Side-chain requirements of a minibinder against a LytTr domain

The site considered here posed a problem of mixed chemistry. Leucine and proline side chains lay among acidic and basic groups, on a surface built largely from loops and strands. A helical binder had to cover the nonpolar parts while supplying partners for the charges and backbone groups that it shielded from water. The target was the LytTr DNA-binding domain-containing protein of Ignavigranum ruoffiae, and the binder was a 68-residue miniprotein. All structures and binding outcomes were computed, and none was measured.

Target sequence: MKLIYHESTQIPLEEIHIHAHPANQDLAQSLTLNKQIKQLTLVNPVNNRQYLCPLHLIESFEANGHYCEVQLLDDRRLIFPQRLKQLTGLLDHRFCQINQSQWIQWQAIESFTVEKHARLQLISTSQRKYMVSRHYAKFIKERVYGQ

Starting binder: NSKIEKVLRLLRRLLKSEESFNVAKRLVRRYLEAGDKERLIRVMRKYGEIFGMSEKDVEEVVKAIRRI

In silico complex, binder last:
């Protein structure tokens, strides 16, 4: 299936029009239904049950070898049973990397403090602490200060 | 507590998904059990967009929390 983008100022700014062959009606309808809610299948490590979690409800990810630990905005800590590489391909602009093993949702950050060796300590609104390594601290500061 | 239930009913009406409601409900219970209404208010204001609430919806929730 090939998607082709066409621009037109004849289309109102608040609208996007999709023109498709009737045989592709199901695909075209799926595009208009907006799959905006990206979800991950996570595992509760206590009872081994699966939970389908929208990305936007996740505070952070932490790589742990062959799997990732996933911190929700509430107290729950779940498992993504694949490596961080598989997970990062599913993330969007709401997540930023803070060190080699961790990513955090930008909107979950409440404050940060400059630490030794050009690192940062982040504190989430849920009062969890994260360490930003020197390499990633530069990008976090640029986003905060607009540099 | 009837005022806590009022806050939860309001959140159930405002939030689009069961998953968002379950997260919000856990946060409400966590901070109210800890006696920290002010942190709960900050959480609702900061996470309100994540939950899909407008600024007006968030302020309605904040007002309900303050009545507790």
């Amino acid at each position: 299936m090939k998607l082709i983008y066409h621009e037109s100022t004849q289309i109102p700014l608040e609208e996007i029009h999709i023109h498709a062959h009737p045989a592709n009606q199901d695909l075209a309808q799926s595009l208009t239904l907006n799959k905006q809610i990206k979800q991950l299948t996570l595992v509760n490590p206590v009872n081994n049950r699966q939970y389908l979690c929208p990305l936007h409800l996740i505070e952070s990810f932490e790589a742990n070898g062959h799997y990732c630990e996933v911190q929700l905005l509430d107290d729950r800590r779940l498992i993504f049973p694949q490596r961080l590489k598989q997970l990062t391909g599913l993330l969007d602009h709401r997540f930023c990397q803070i060190n080699q093993s961790q990513w955090i949702q930008w909107q979950a950050i409440e404050s940060f403090t400059v630490e030794k060796h050009a690192r940062l300590q982040l504190i989430s609104t849920s009062q969890r602490k994260y360490m930003v390594s020197r390499h990633y601290a530069k990008f976090i500061k640029e986003r905060v200060y607009g540099q | 507590n009837s005022k806590i239930e009022k806050v939860l009913r309001l959140l159930r009406r405002l939030l689009k998904s069961e998953e968002s409601f379950n997260v919000a409900k856990r946060l409400v219970r966590r901070y109210l059990e800890a006696g920290d209404k002010e942190r709960l208010i900050r959480v609702m204001r900061k996470y309100g967009e994540i939950f899909g609430m407008s600024e007006k919806d968030v302020e309605e929730v904040v007002k309900a929390i303050r009545r507790i």

In the starting model, the binder's second helix ran past target P54, L57 and the loop from D74 to R76. Its third helix faced target H56, L57, L73, Q107 to E110 and T125 to Q127. Each step altered the running best, initially this design, and was compared with it.

1. Owing to V to A at position 23 together with R to Q at position 39, the predicted complex weakened greatly. Binder V23 had rested against target L57 and D74, while binder R39 had formed a salt bridge with target E110. The variant could not be placed reliably, and the loss could not be apportioned between the smaller side chain and the missing charge.

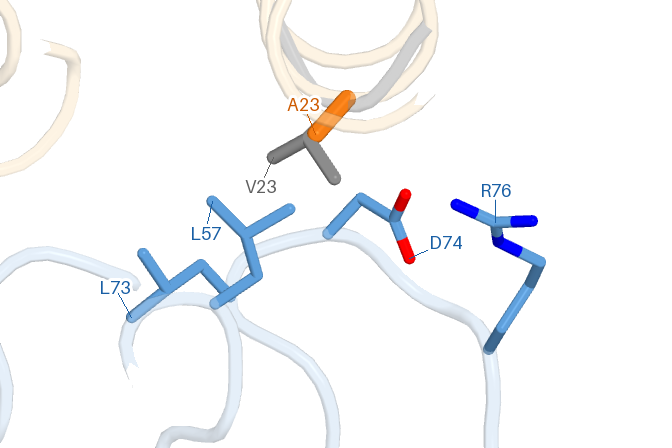
V to A at position 23, overlaid on the earlier pose near target L57, L73, D74 and R76, with the old side chain gray, the new one orange and target residues blue. Dashes in these pictures mark polar contacts in a single prediction; the description keeps to bonds found in a majority of the models.

2. Y to H at position 31 seemed, in the prediction, to diminish affinity sharply. This second-helix tyrosine had only grazed target T125, S126 and Q127, yet the histidine variant had no dependable binding geometry. Such light contacts did not explain so large an effect.

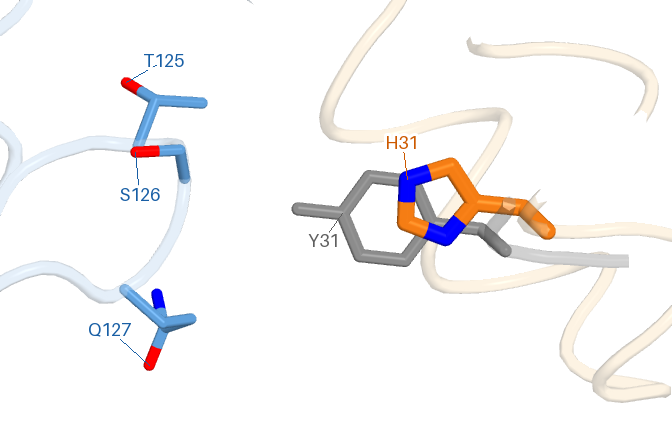
Y to H at position 31, beside target T125, S126 and Q127.

3. By the model's reckoning, the variant with V to I at position 23 was a much weaker binder than the running best. Isoleucine adds just one methylene group, but its variant found no settled position on the target. The space beside target L57 and D74 may have been too tight for it.

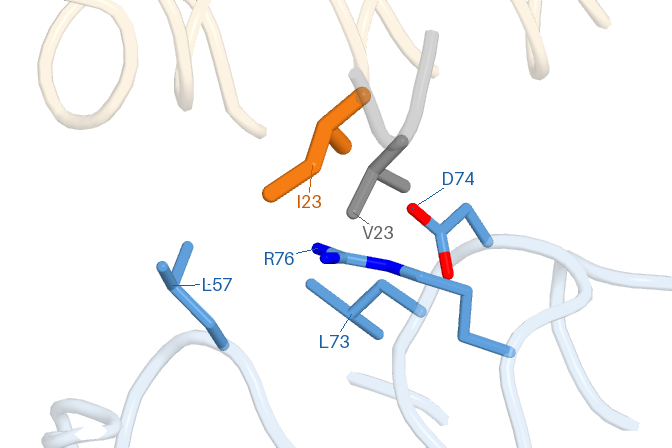
V to I at position 23, near target L57, L73, D74 and R76.

4. With L to V at position 27, the modelled complex weakened severely. The leucine had leaned on target D74 from the second helix, and the variant's placement was uncertain. Valine is shorter and less favorable in helices, so either lost reach or a less stable helix could have been responsible.

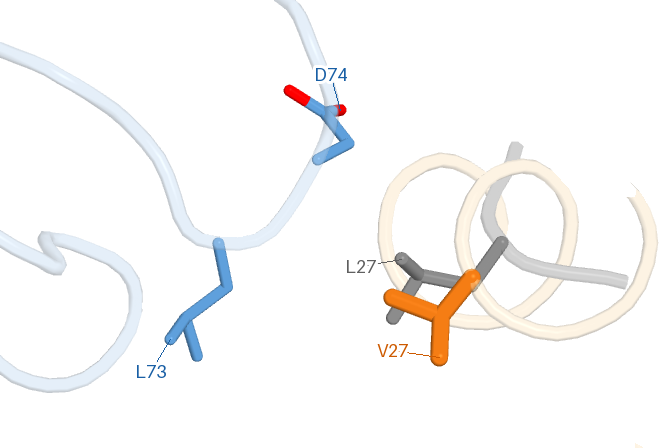
L to V at position 27, near target L73 and D74.

5. F to N at position 51 appeared to cut predicted affinity drastically. The phenylalanine, on the third helix, had covered target L57, and no trustworthy complex emerged without it. A small polar amide was presumably a poor substitute for an aromatic ring against leucine.

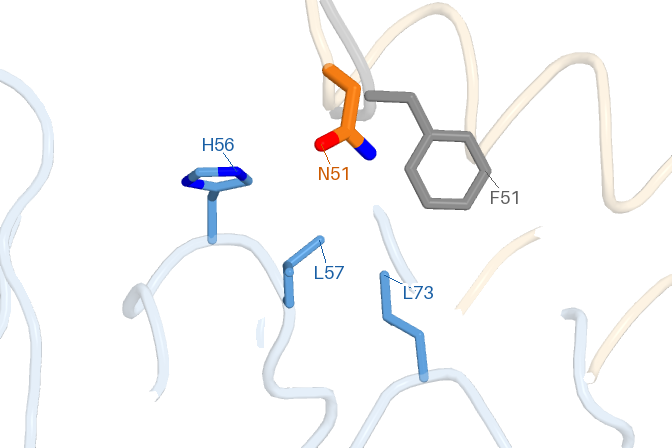
F to N at position 51, overlaid on the earlier pose near target H56, L57 and L73.

6. The model judged the variant with E to D at position 19 a stronger binder than the running best. The glutamate had simply lain against target P54, whereas aspartate kept that contact and also touched and hydrogen-bonded to target Y51. The shorter side chain probably presented the same charge at a more suitable distance. Elsewhere, binder V23 reached target L73, and binder Y31 bonded to the backbone of target S126. This variant became the running best.

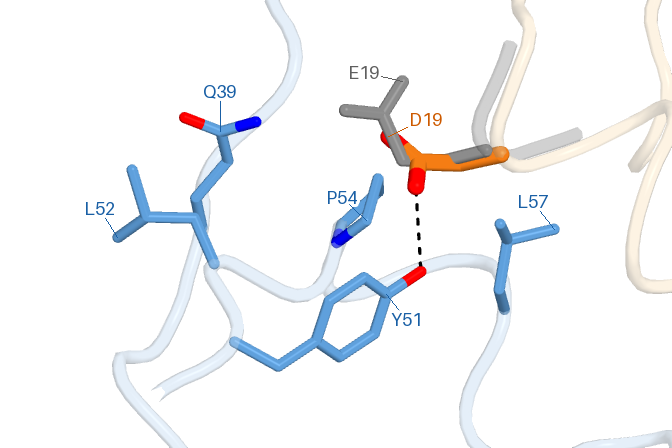
E to D at position 19, near target Y51, L52, P54 and L57.

7. Owing to R to Q at position 39, now made alone, the computed complex weakened greatly. Like arginine, glutamine hydrogen-bonded to the backbone of target T125 and lay against target Q127, but it could not form the salt bridge with target E110. That pointed to the positive charge as the important feature of this third-helix position.

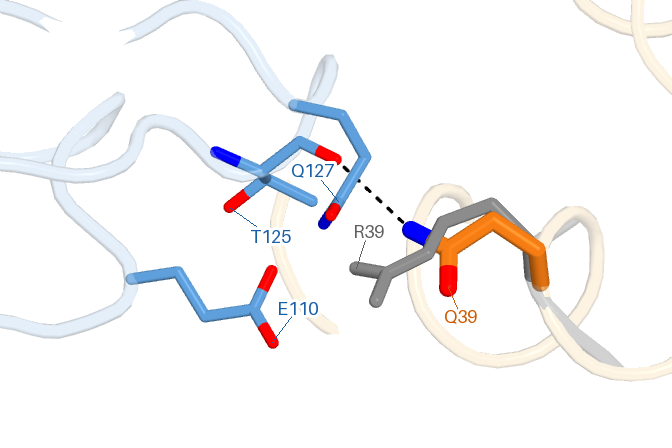
R to Q at position 39, beside target E110, T125 and Q127.

8. D to E at position 19, combined with R to H at position 39, seemed to lower modelled affinity steeply. The first swap reversed step 6, and the second put a shorter, mostly neutral side chain in place of a partner for target E110. Both were plausible liabilities, but no reliable structure was available to distinguish them.

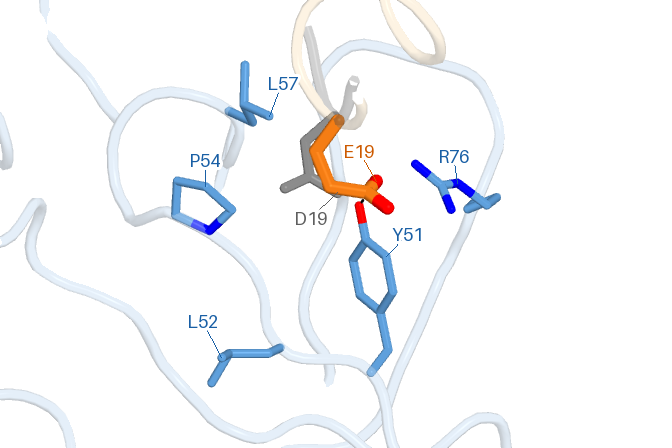
D to E at position 19, near target Y51, P54 and L57.

9. By the model's reckoning, R to Q at position 39 with K to R at position 46 gave a far weaker binder than the running best. The glutamine again lacked the bridge to target E110. Binder K46 had hydrogen-bonded to the backbone of target Q107 and I109, whereas arginine lay against target E110 and T125 without those bonds. Since the glutamine was already costly alone, the arginine's own effect remained unclear.

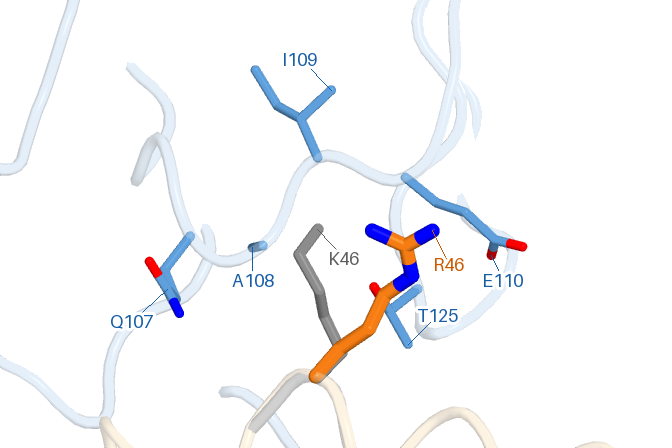
K to R at position 46, near target Q107, I109, E110 and T125.

10. Following K to L at position 46, the predicted complex weakened drastically. The variant could not be positioned with any certainty. Leucine has no side-chain hydrogen-bond donor, so it would probably have left the target backbone around Q107 and I109 without the partner that lysine supplied.

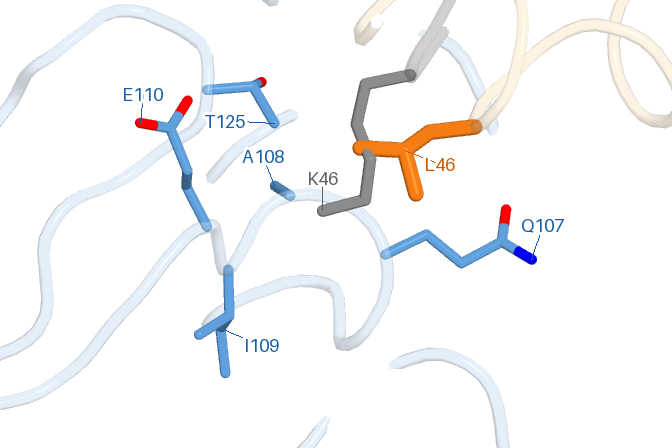
K to L at position 46, near target Q107, I109 and T125.

11. D to H at position 19, together with R to K at position 30, seemed to leave predicted affinity about intact. Histidine stayed against target P54 but hydrogen-bonded to the backbone of target L52 instead of to Y51. Lysine exchanged the arginine's bond to the target S126 backbone for a salt bridge with target D75. Binder R26 lost a salt bridge with target D74, and binder Y31 lost its backbone partner. Gains and losses may have cancelled, and the running best was retained.

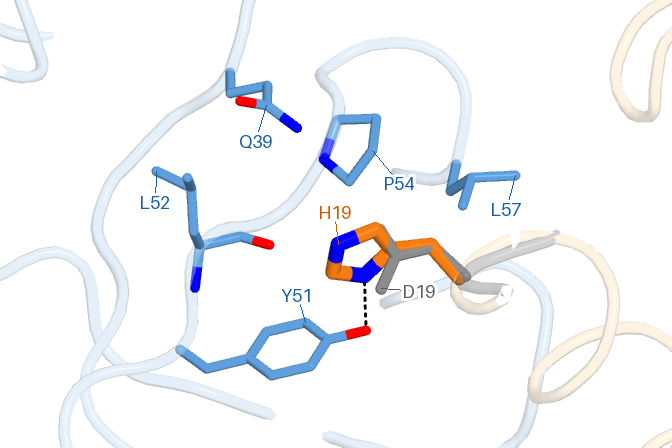
D to H at position 19, near target Y51, L52 and P54.

12. The model rated the variant with Y to R at position 47 far below the running best as a binder. This third-helix tyrosine had nestled against target L73, A108 and T125 while hydrogen-bonding to both the side chain and backbone of target S126. The variant yielded no credible arrangement, perhaps because a flexible, charged side chain could not reproduce the fit of a flat ring with a precisely placed hydroxyl.

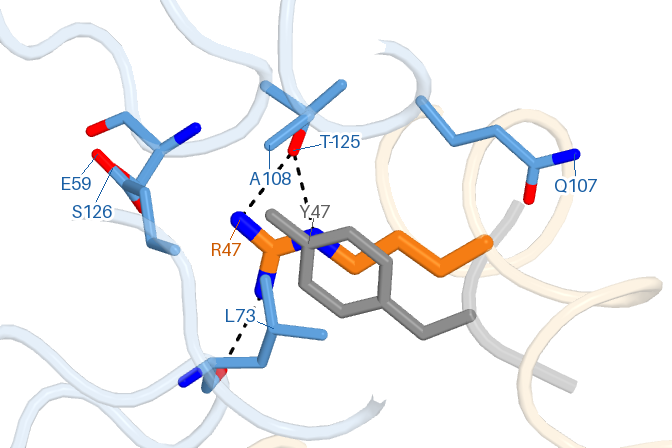
Y to R at position 47, among target L73, A108, T125 and S126.

13. Owing to V to A at position 43 and E to M at position 49, the modelled complex weakened greatly. Binder V43 had sat against target T125, while binder E49 had only brushed target Q107. Trimming the valine could have opened a gap, but the variant's placement was unresolved and neither swap was tested alone.

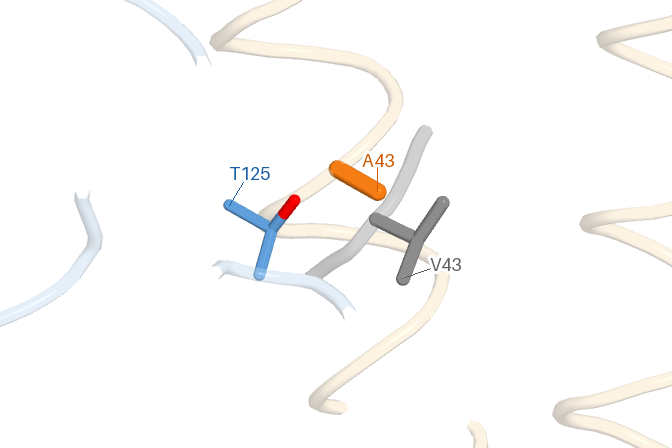
V to A at position 43, beside target T125.

14. R to K at position 30, paired with R to A at position 67, seemed to enhance predicted affinity. In the running best, binder R30 had bonded to the target S126 backbone, although the starting model had shown it bridged to target D75. Lysine restored that salt bridge while remaining near the like charge of target R128, and binder Y31 lost its bond to target S126. Position 67, on the fourth helix, made no persistent target contact with either side chain. The bridge offered a plausible explanation, but neither swap was isolated. Both were carried forward into the new running best.

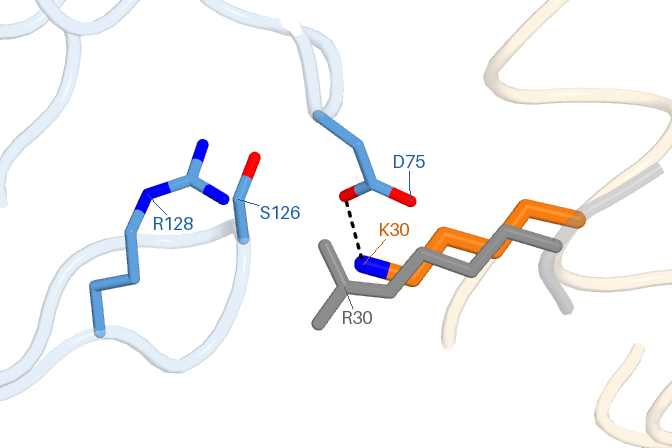
R to K at position 30, near target D75, S126 and R128.

15. By the model's reckoning, the variant with R to E at position 39 bound much more weakly than the running best. Glutamate held no lasting contact with the target, as might be expected of an acid near target E110. Binder R26 lost its bridge to target D74, and binder K46 its bonds to target Q107 and I109. New hydrogen bonds from binder R42 to the target T125 backbone, and from binder E49 to target Q107, evidently did not compensate.

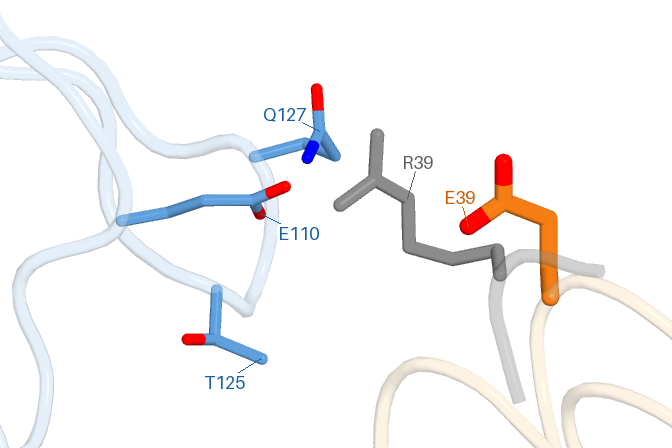
R to E at position 39, near target E110, T125 and Q127.

16. With R to Q at position 39, repeated on the newer running best, the predicted complex weakened markedly. Glutamine kept only the bond to the target T125 backbone. Binder Y47 also lost its contact with target A108 and its hydrogen bonds to target S126, suggesting that the arginine helped to seat the third helix.

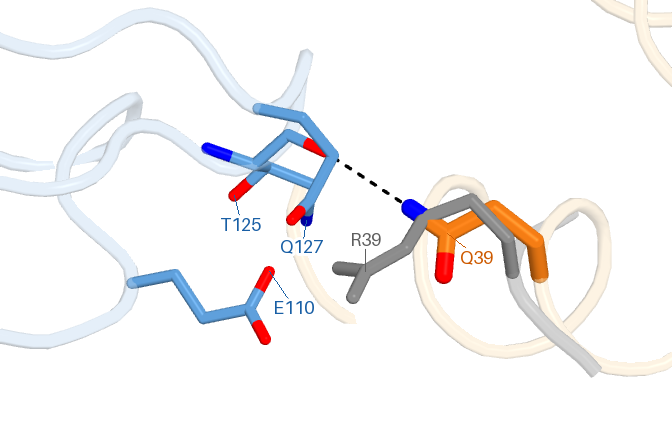
R to Q at position 39, with target E110, T125 and Q127.

17. K to R at position 46, together with I to V at position 50, appeared to reduce computed affinity greatly. This time arginine preserved the hydrogen bonds to target Q107 and I109. Valine still touched target H56 and Q107 but no longer reached target L73, and binder Y47 lost its bond to the target S126 backbone. Looser nonpolar packing was a possible cause, although the two swaps could not be separated.

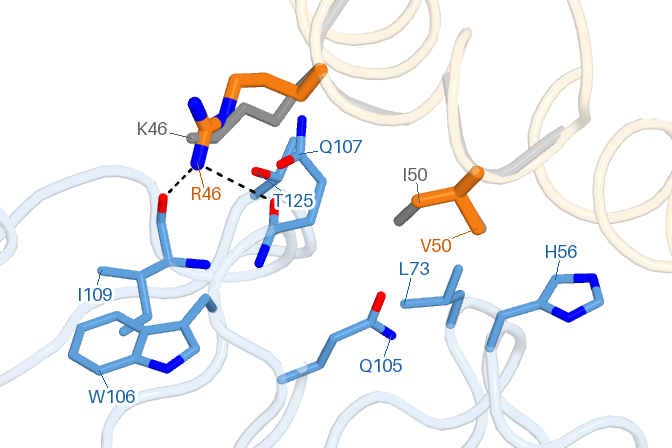
K to R at position 46 and I to V at position 50, near target H56, L73, Q107 and I109.

18. In the model's estimate, the variant with Y to F at position 47 was a far weaker binder than the running best. Only the hydroxyl was removed, yet the variant had no well-defined place on the target. The hydrogen bonds to target S126 therefore seemed necessary, with the ring alone insufficient, just as a polar side chain without the ring had been in step 12.

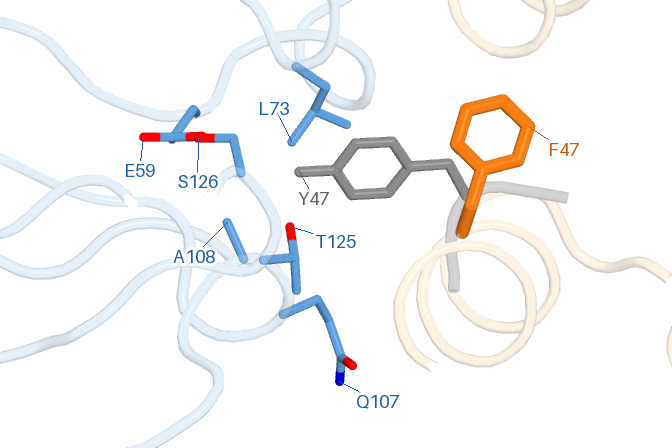
Y to F at position 47, among target L73, A108, T125 and S126.

The best design overall was that of step 14, carrying E to D at position 19, R to K at position 30 and R to A at position 67. Its interface was modelled with confidence, and it was predicted to bind far better than the starting design.

Final binder: NSKIEKVLRLLRRLLKSEDSFNVAKRLVRKYLEAGDKERLIRVMRKYGEIFGMSEKDVEEVVKAIRAI

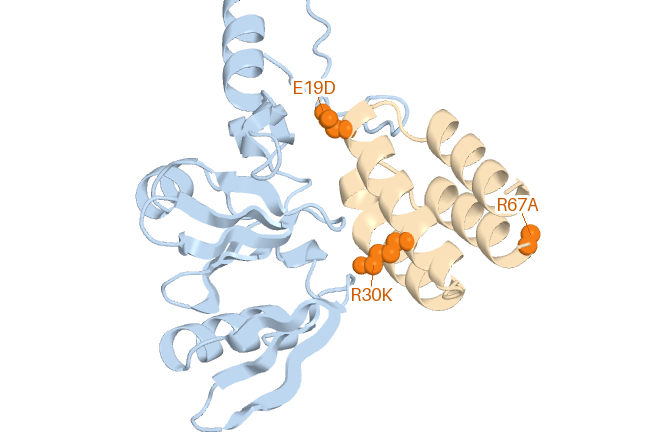
The final complex, with the target pale blue, the binder pale orange and the side chains that differ from the start shown as orange spheres.

On the binder's third helix, the predictions favored arginine at position 39 to pair with target E110, lysine at 46 to meet the target backbone, and tyrosine at 47 to combine nonpolar contact with hydrogen bonds to target S126. Phenylalanine at 51 covered target L57. Binder V43 and I50 filled out this face and R42 also bridged to target E110, although none of these was varied alone.

On the second helix, the predictions favored aspartate over glutamate at position 19, beside target Y51, along with valine at 23, leucine at 27 and tyrosine at 31. Binder R26 and K30 met target D74 and D75, with the lysine supported only in combination with other swaps. The changes to avoid, on this computed evidence, were removing or reversing the charge at 39, putting a nonpolar residue at 46, dropping the hydroxyl at 47, and making even modest changes of size at 23 or 27.